The starting design was an antibody Fv, with heavy (HC) and light (LC) variable domains, modelled against a bacterial rhodanese domain-containing protein.

Target: MAIVRLIEADILKTWLDNDEAIVIDVREPVEYEAEHIKGSHPIPLGELSESHLSIAHGKKIVLHCMLGKRGGAACTKLLDNNPKLDIYNLRGGICAWKEAGFPVEK

Starting design: VH: QVQLQQSGAELMKPGASVKISCKATGYTSTSFAMEWVKQRPGHGLEWIGEIFPGNDFINYNEKFKGKATFTADTSSNTAYMQLSSLTSEDSAVYYCAREDLLYDGSYSYWGQGTSVTVSS VL: DIKMTQSPSSMYASLGERVTITCKASQDIRFLLSWFQQKPGKSPKTLIYRATILEDGVPSRFSGSGSGQDYSLTISSLEYEDMGIYYCLQDDSESLTFGSGTKLEIK

Here is the predicted structure of the unmutated complex.
Amino acid sequence: MAIVRLIEADILKTWLDNDEAIVIDVREPVEYEAEHIKGSHPIPLGELSESHLSIAHGKKIVLHCMLGKRGGAACTKLLDNNPKLDIYNLRGGICAWKEAGFPVEK
Amino acid sequence: QVQLQQSGAELMKPGASVKISCKATGYTSTSFAMEWVKQRPGHGLEWIGEIFPGNDFINYNEKFKGKATFTADTSSNTAYMQLSSLTSEDSAVYYCAREDLLYDGSYSYWGQGTSVTVSS
Amino acid sequence: DIKMTQSPSSMYASLGERVTITCKASQDIRFLLSWFQQKPGKSPKTLIYRATILEDGVPSRFSGSGSGQDYSLTISSLEYEDMGIYYCLQDDSESLTFGSGTKLEIK
């Protein structure tokens, strides 16, 4: 079983401010439409595949969900198929992002 | 409203296998994890593992690897747990449980429990 | 695996008394902790999730608190229907861990 790398919200904010990462939101469409991290890419967990990671164009890839569970499952599935992927799960998901005081869009 | 309906009680012999079902009604749940929980009399609650039915991701508690096997049928919204090589230690009530639609950290939905009794 | 240490294992309390049950995690679980009540012959019922959020339909005398490794469930004024067994559950990572349970009886 692959080991999923975690990233804290404050580090992700820094990466996004520096254009060093992209974010994939693996939540369902209704969750994304209600609120999301600016610029994140909505790709529900059930549809996610390695081919979707090409949107990063060499940047770091951070997957997230509401609290981290689906993001961890996504990372594990992808890493089990390709252990060299440079991917992270946002620890605590969008809830931790909001608790850190970072903005979401509607 | 989501309801989890489990299959009925099972009286089993040592060495046999049993398959417990948990059917969700109220909406389709292809991306939501189903948790499985064991409760022996006097031993509290013990997590067996989880399955994400829509993408076949399965996460077992290490203690139950080789004992429990999870499957799911998304067309019927039913999750299954098979227990193999039954012993008296497997005599327990087994629950399925899951979070609300938003994966909000609540385990709001519990099945009614399935009693498995293993006797010789 | 994250270990959950729940205390006490059992207790007696009087009607109207303030009751506190604790769970300690072996590492920081970032308030991803739930509390459940189980009555004899019934499925567990969620009381609190994410350490402090009251489940719909649960009486306001129940509250949760804590952060990091240390969490508590409080019943501000014990009522007869609160008898049962209480469990905590951590959900911070790929594995879930229940506390060992607290049996609450009214004397």

Numbering runs sequentially along each chain. All structures and outcomes here are computed predictions, untested by experiment.

HC E35 and E50 formed salt bridges with target K69, while HC F52 and F57 lay against the helix carrying target A73. LC L32 and R50 covered target L67, and LC D92 paired with target R91.

## Step 1: HC 31, 57 and 104, LC 31

The HC substitutions were S to R at position 31, F to M at 57 and D to W at 104, joined by F to K at LC position 31. The old residues had, respectively, grazed target E28, packed against target A73 and T76, brushed target M66 and L67, and contacted target E99.

Together they severely compromised predicted affinity. No reliable pose emerged, and no single substitution could be blamed.

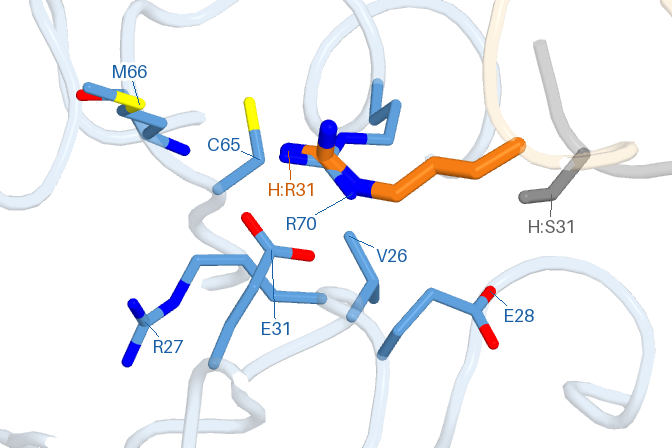
S to R at HC 31, overlaid on the earlier pose near target E28, E31 and R70, with the old side chain gray, the new orange and the target blue. Each close-up shows one of several predicted models, with close polar atoms joined by dashes; only those that persist from model to model count as bonds in the text.

## Step 2: HC 54

G to A at HC position 54 replaced a residue with no stable target contact. This was a predicted gain for binding, and the variant became the working design.

The new methyl group met target L45, probably adding hydrophobic burial. HC F32 and F52 gained contact with target R70, and HC N55 hydrogen-bonded to the target A73 backbone, although some CDR-H3 contacts lapsed.

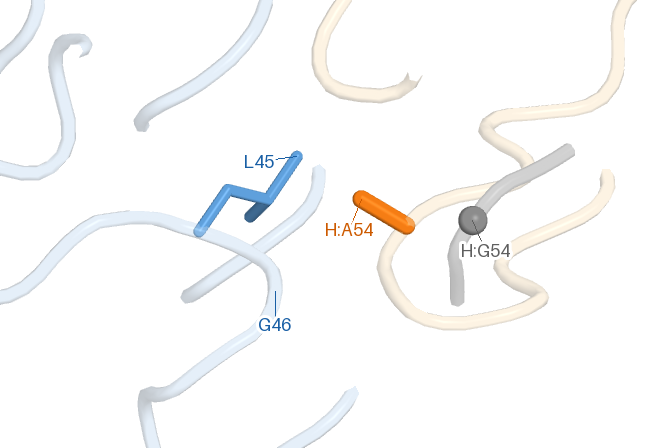
G to A at HC 54, beside target L45 and G46.

## Step 3: LC 32

L to I at LC position 32 altered a side chain resting on target L67. Predicted binding held steady, and the working design stood. Isoleucine kept the contact, suggesting that either aliphatic shape suited this nonpolar spot.

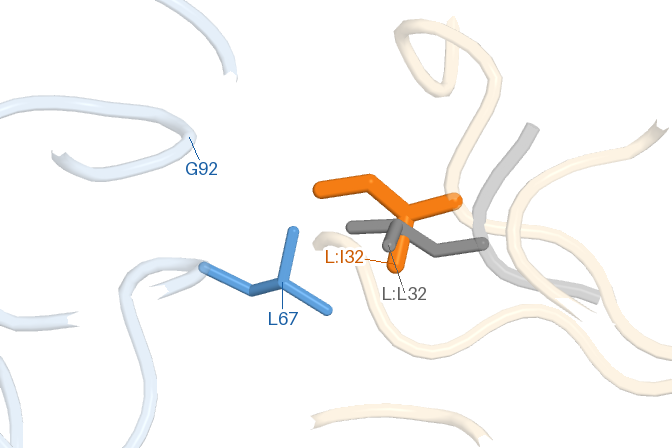
L to I at LC 32, near target L67 and G92.

## Step 4: HC 54

A to T at HC position 54 enlarged the residue touching target L45. The binder was then predicted to bind more weakly, so alanine stayed.

Threonine only skimmed target L45 and G46. Its branched, partly polar side chain probably fitted poorly where a methyl group sufficed.

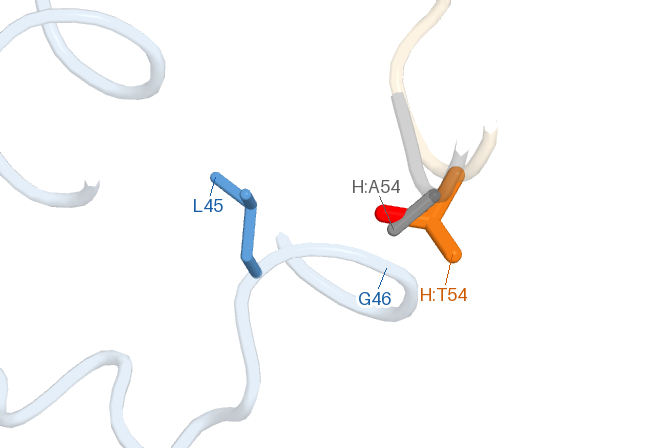
A to T at HC 54, beside target L45 and G46.

## Step 5: LC 30

R to E at LC position 30 reversed the charge of a residue lying against target R91. The variant ranked far below the working design for predicted binding and was dropped.

It had no dependable pose to explain the result. Glutamate might seem a natural partner for target R91, but target E99 was also nearby and may have repelled it.

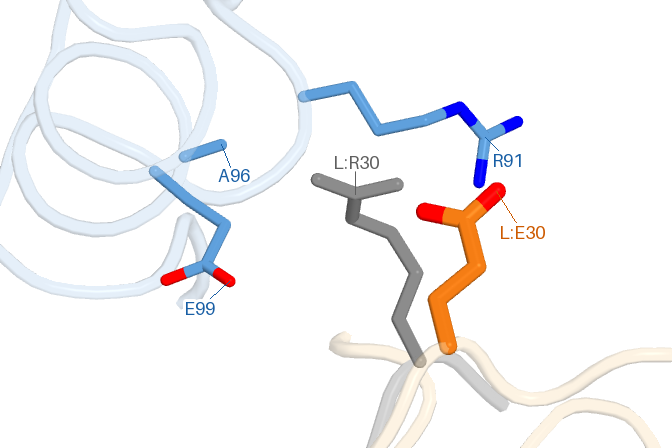
R to E at LC 30, near target R91, A96 and E99.

## Step 6: LC 94

E to W at LC position 94 replaced a residue lacking steady contact with the target. It helped predicted binding and was carried forward.

The tryptophan reached target V4, and HC Y107 regained a hydrogen bond to target K69 that had lapsed in step 2. Either added nonpolar contact or removal of the acid could have contributed.

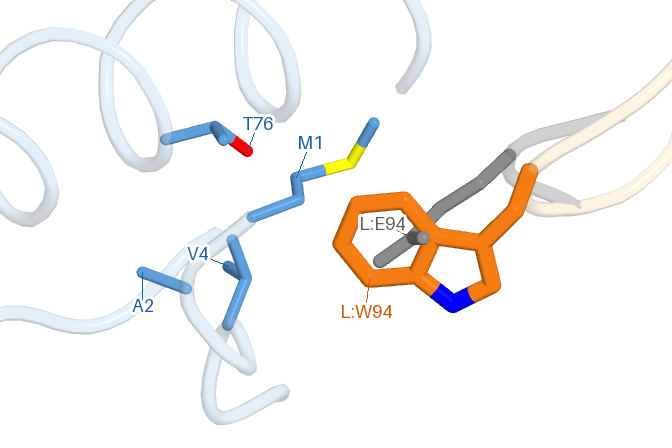
E to W at LC 94, near target M1, A2, V4 and T76.

## Step 7: HC 29, 103 and 104, LC 31

The HC received S to T at position 29, Y to S at 103 and D to E at 104, and the LC received F to N at position 31. HC S29 had grazed target E28, while HC Y103 and LC F31 no longer made stable contacts. HC D104 had touched target M66 and L67 and formed a salt bridge with target R70, but sat close to the like-charged target E31.

The combination improved predicted affinity and became the working design.

HC T29 packed against and hydrogen-bonded to target E28. HC E104 kept the aspartate's packing and salt bridge without crowding target E31, perhaps through its longer reach. HC S103 and LC N31 made no lasting contacts. Elsewhere, HC N55 met target K77 and LC W94 left target V4. Credit could not be assigned to any one substitution.

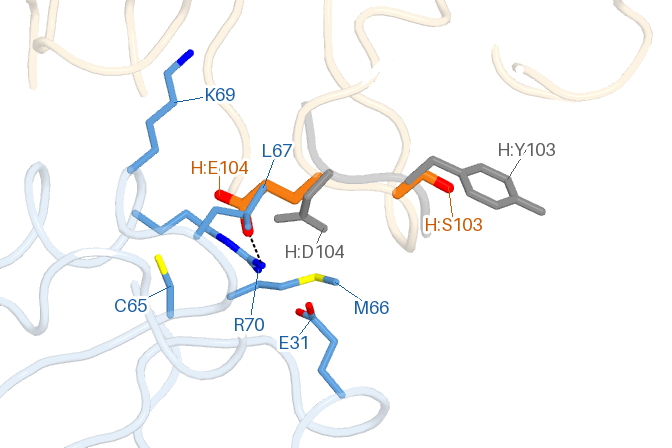
D to E at HC 104 and Y to S at HC 103, near target E31, M66, L67 and R70.

## Step 8: HC 100

D to S at HC position 100 removed a charge that had no steady target partner. It was binding-neutral in the prediction and was not kept. Serine likewise stayed clear of the target, and a new hydrogen bond from HC S31 to target R70 brought no evident benefit.

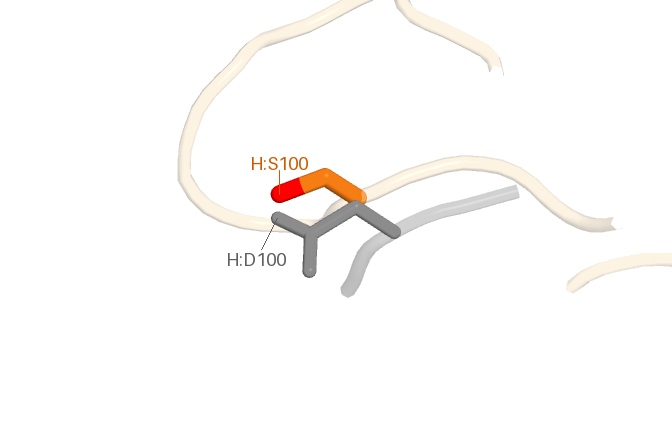
D to S at HC 100, with no target residue close enough to draw.

## Step 9: HC 57, 59 and 101, LC 32

F to Y at HC position 57, N to Y at HC 59 and L to S at HC 101 accompanied L to I at LC 32. The old residues had, respectively, covered target M1, A73 and T76, brushed target M1, packed against target E28, and rested on target L67.

The set sharply lowered predicted binding and was discarded. Neither tyrosine held target M1, HC S101 merely grazed target E31, and LC I32 loosened on target L67. HC S31 also left target L45, and LC W94 left target G72. Cumulative loss of packing was a plausible cause, since the LC substitution alone had been tolerated earlier.

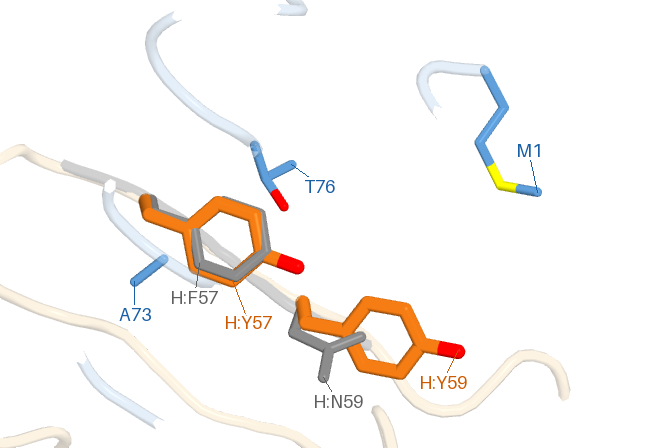
F to Y at HC 57 and N to Y at HC 59, near target M1, A73 and T76.

## Step 10: LC 53

I to L at LC position 53 changed a residue without stable target contact. The binder was expected to bind about as strongly as before, and isoleucine stayed. Leucine also remained outside the interface, which likely explained the indifference.

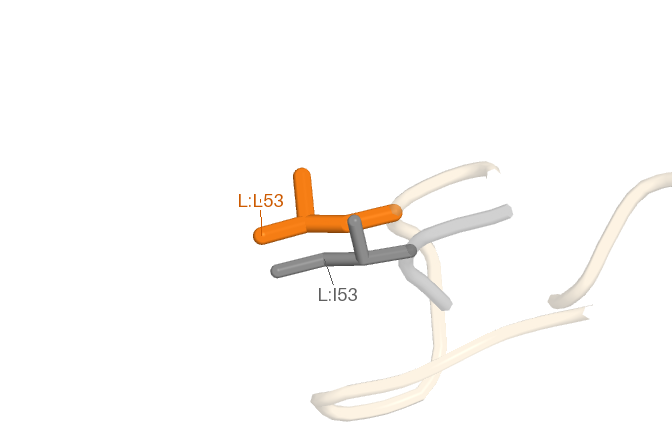
I to L at LC 53, with no target residue within drawing range.

## Step 11: HC 57

F to T at HC position 57 removed the ring covering target M1, A73 and T76. The variant ranked about level with the working design for predicted binding and was not adopted.

Threonine lost target M1 but retained the other contacts and hydrogen-bonded to the target A73 backbone. That bond may have offset the smaller packing surface.

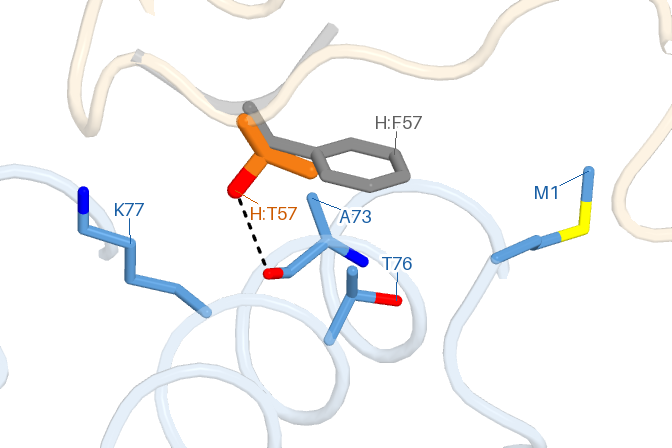
F to T at HC 57, near target M1, A73, T76 and K77.

## Step 12: HC 107, LC 30, 50 and 92

Y to F at HC position 107 came with R to F at LC 30, R to G at LC 50 and D to E at LC 92. HC Y107 had hydrogen-bonded to target K69, and LC R50 had lain against target L67. LC R30 had packed against target R91 despite their like charges, while LC D92 only brushed it.

The group greatly hindered predicted binding and was rejected. The pose shifted, HC F107 lacked the hydroxyl needed for the hydrogen bond, and LC G50 lost its hold on the target. These losses may have outweighed the packing of LC F30 and the salt bridge of LC E92, both with target R91.

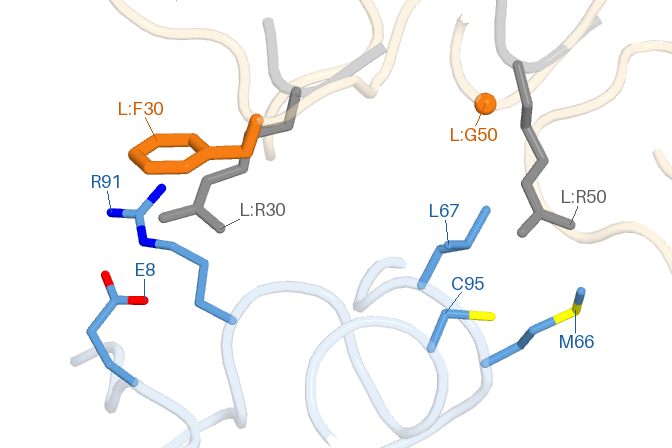
R to F at LC 30 and R to G at LC 50, near target E8, L67 and R91.

## Step 13: HC 31

S to W at HC position 31 replaced a residue that hydrogen-bonded to target E28 and touched target L45. Predicted affinity was severely compromised, so serine stayed.

Tryptophan lay against target E28 but lost the hydrogen bond and the target L45 contact, while HC N55 stopped packing against target K77. The site probably had little room for bulk, consistent with step 1, where arginine came with other changes.

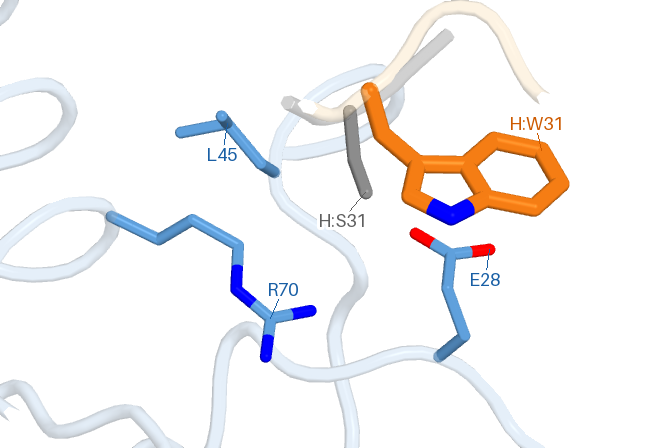
S to W at HC 31, near target E28, L45 and R70.

## Step 14: LC 94

W to Q at LC position 94 removed a ring now resting on target G72. The substitution was predicted to be binding-neutral, and tryptophan stayed.

Glutamine only skimmed target M1, A2 and T76. The gain in step 6 may therefore have owed more to losing glutamate than to acquiring a ring.

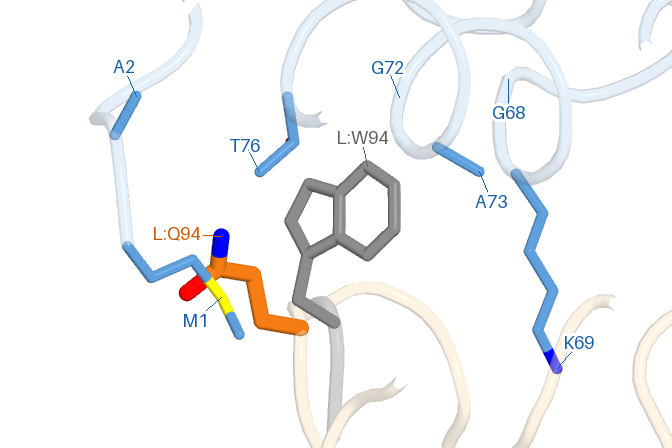
W to Q at LC 94, near target M1, A2, G72 and T76.

## Step 15: HC 29, 32 and 52, LC 50

T to H at HC position 29, F to Y at HC 32 and F to S at HC 52 were combined with R to F at LC 50. The old residues had, respectively, hydrogen-bonded to target E28, touched target R70, spanned target K69, R70 and A73, and covered target L67.

The set greatly lowered predicted binding and was dropped. No trustworthy pose emerged. Losing the central HC F52 ring was one possible cause, but it was never tested alone.

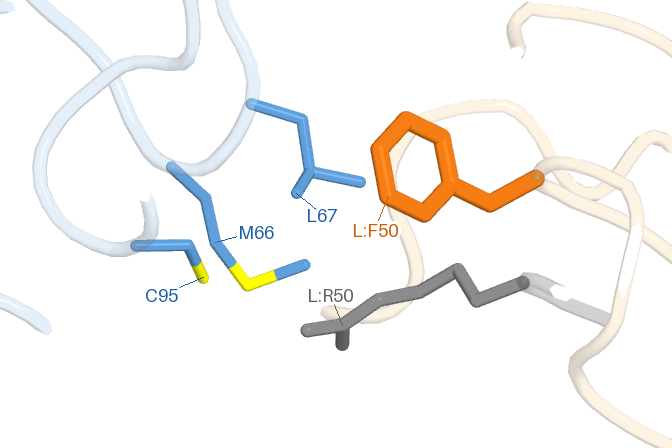
R to F at LC 50, near target M66, L67 and C95.

## What the target favored

The best design came from step 7, with a confidently modelled interface and predicted binding far better than at the start. It carried T29, A54, S103 and E104 in the HC, and N31 and W94 in the LC.

Final design: VH: QVQLQQSGAELMKPGASVKISCKATGYTTTSFAMEWVKQRPGHGLEWIGEIFPANDFINYNEKFKGKATFTADTSSNTAYMQLSSLTSEDSAVYYCAREDLLSEGSYSYWGQGTSVTVSS VL: DIKMTQSPSSMYASLGERVTITCKASQDIRNLLSWFQQKPGKSPKTLIYRATILEDGVPSRFSGSGSGQDYSLTISSLEYEDMGIYYCLQDDSWSLTFGSGTKLEIK

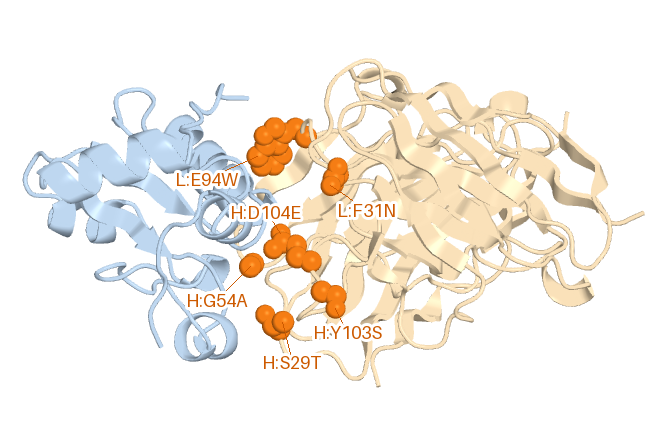
The final complex, with the target pale blue, the binder pale orange and the changed side chains as orange spheres.

The predictions favored surrounding target K69 with acids (HC E35, HC E50 and LC D91) and the HC Y107 hydroxyl. Target R70 was met by HC E104 and the rings of HC F32 and F52, and target E28 by small hydroxyl residues at HC 29 and 31. Several of these preferences rested on contacts and combined substitutions alone.

Single substitutions gave firmer guidance. Alanine at HC 54 suited target L45, leucine or isoleucine at LC 32 suited target L67, and phenylalanine or threonine at HC 57 suited target A73 and T76. At LC 94, the predictions favored an uncharged residue. They argued against bulk at HC 31, threonine at HC 54 and glutamate at LC 30, and advised caution in stripping several established contacts at once.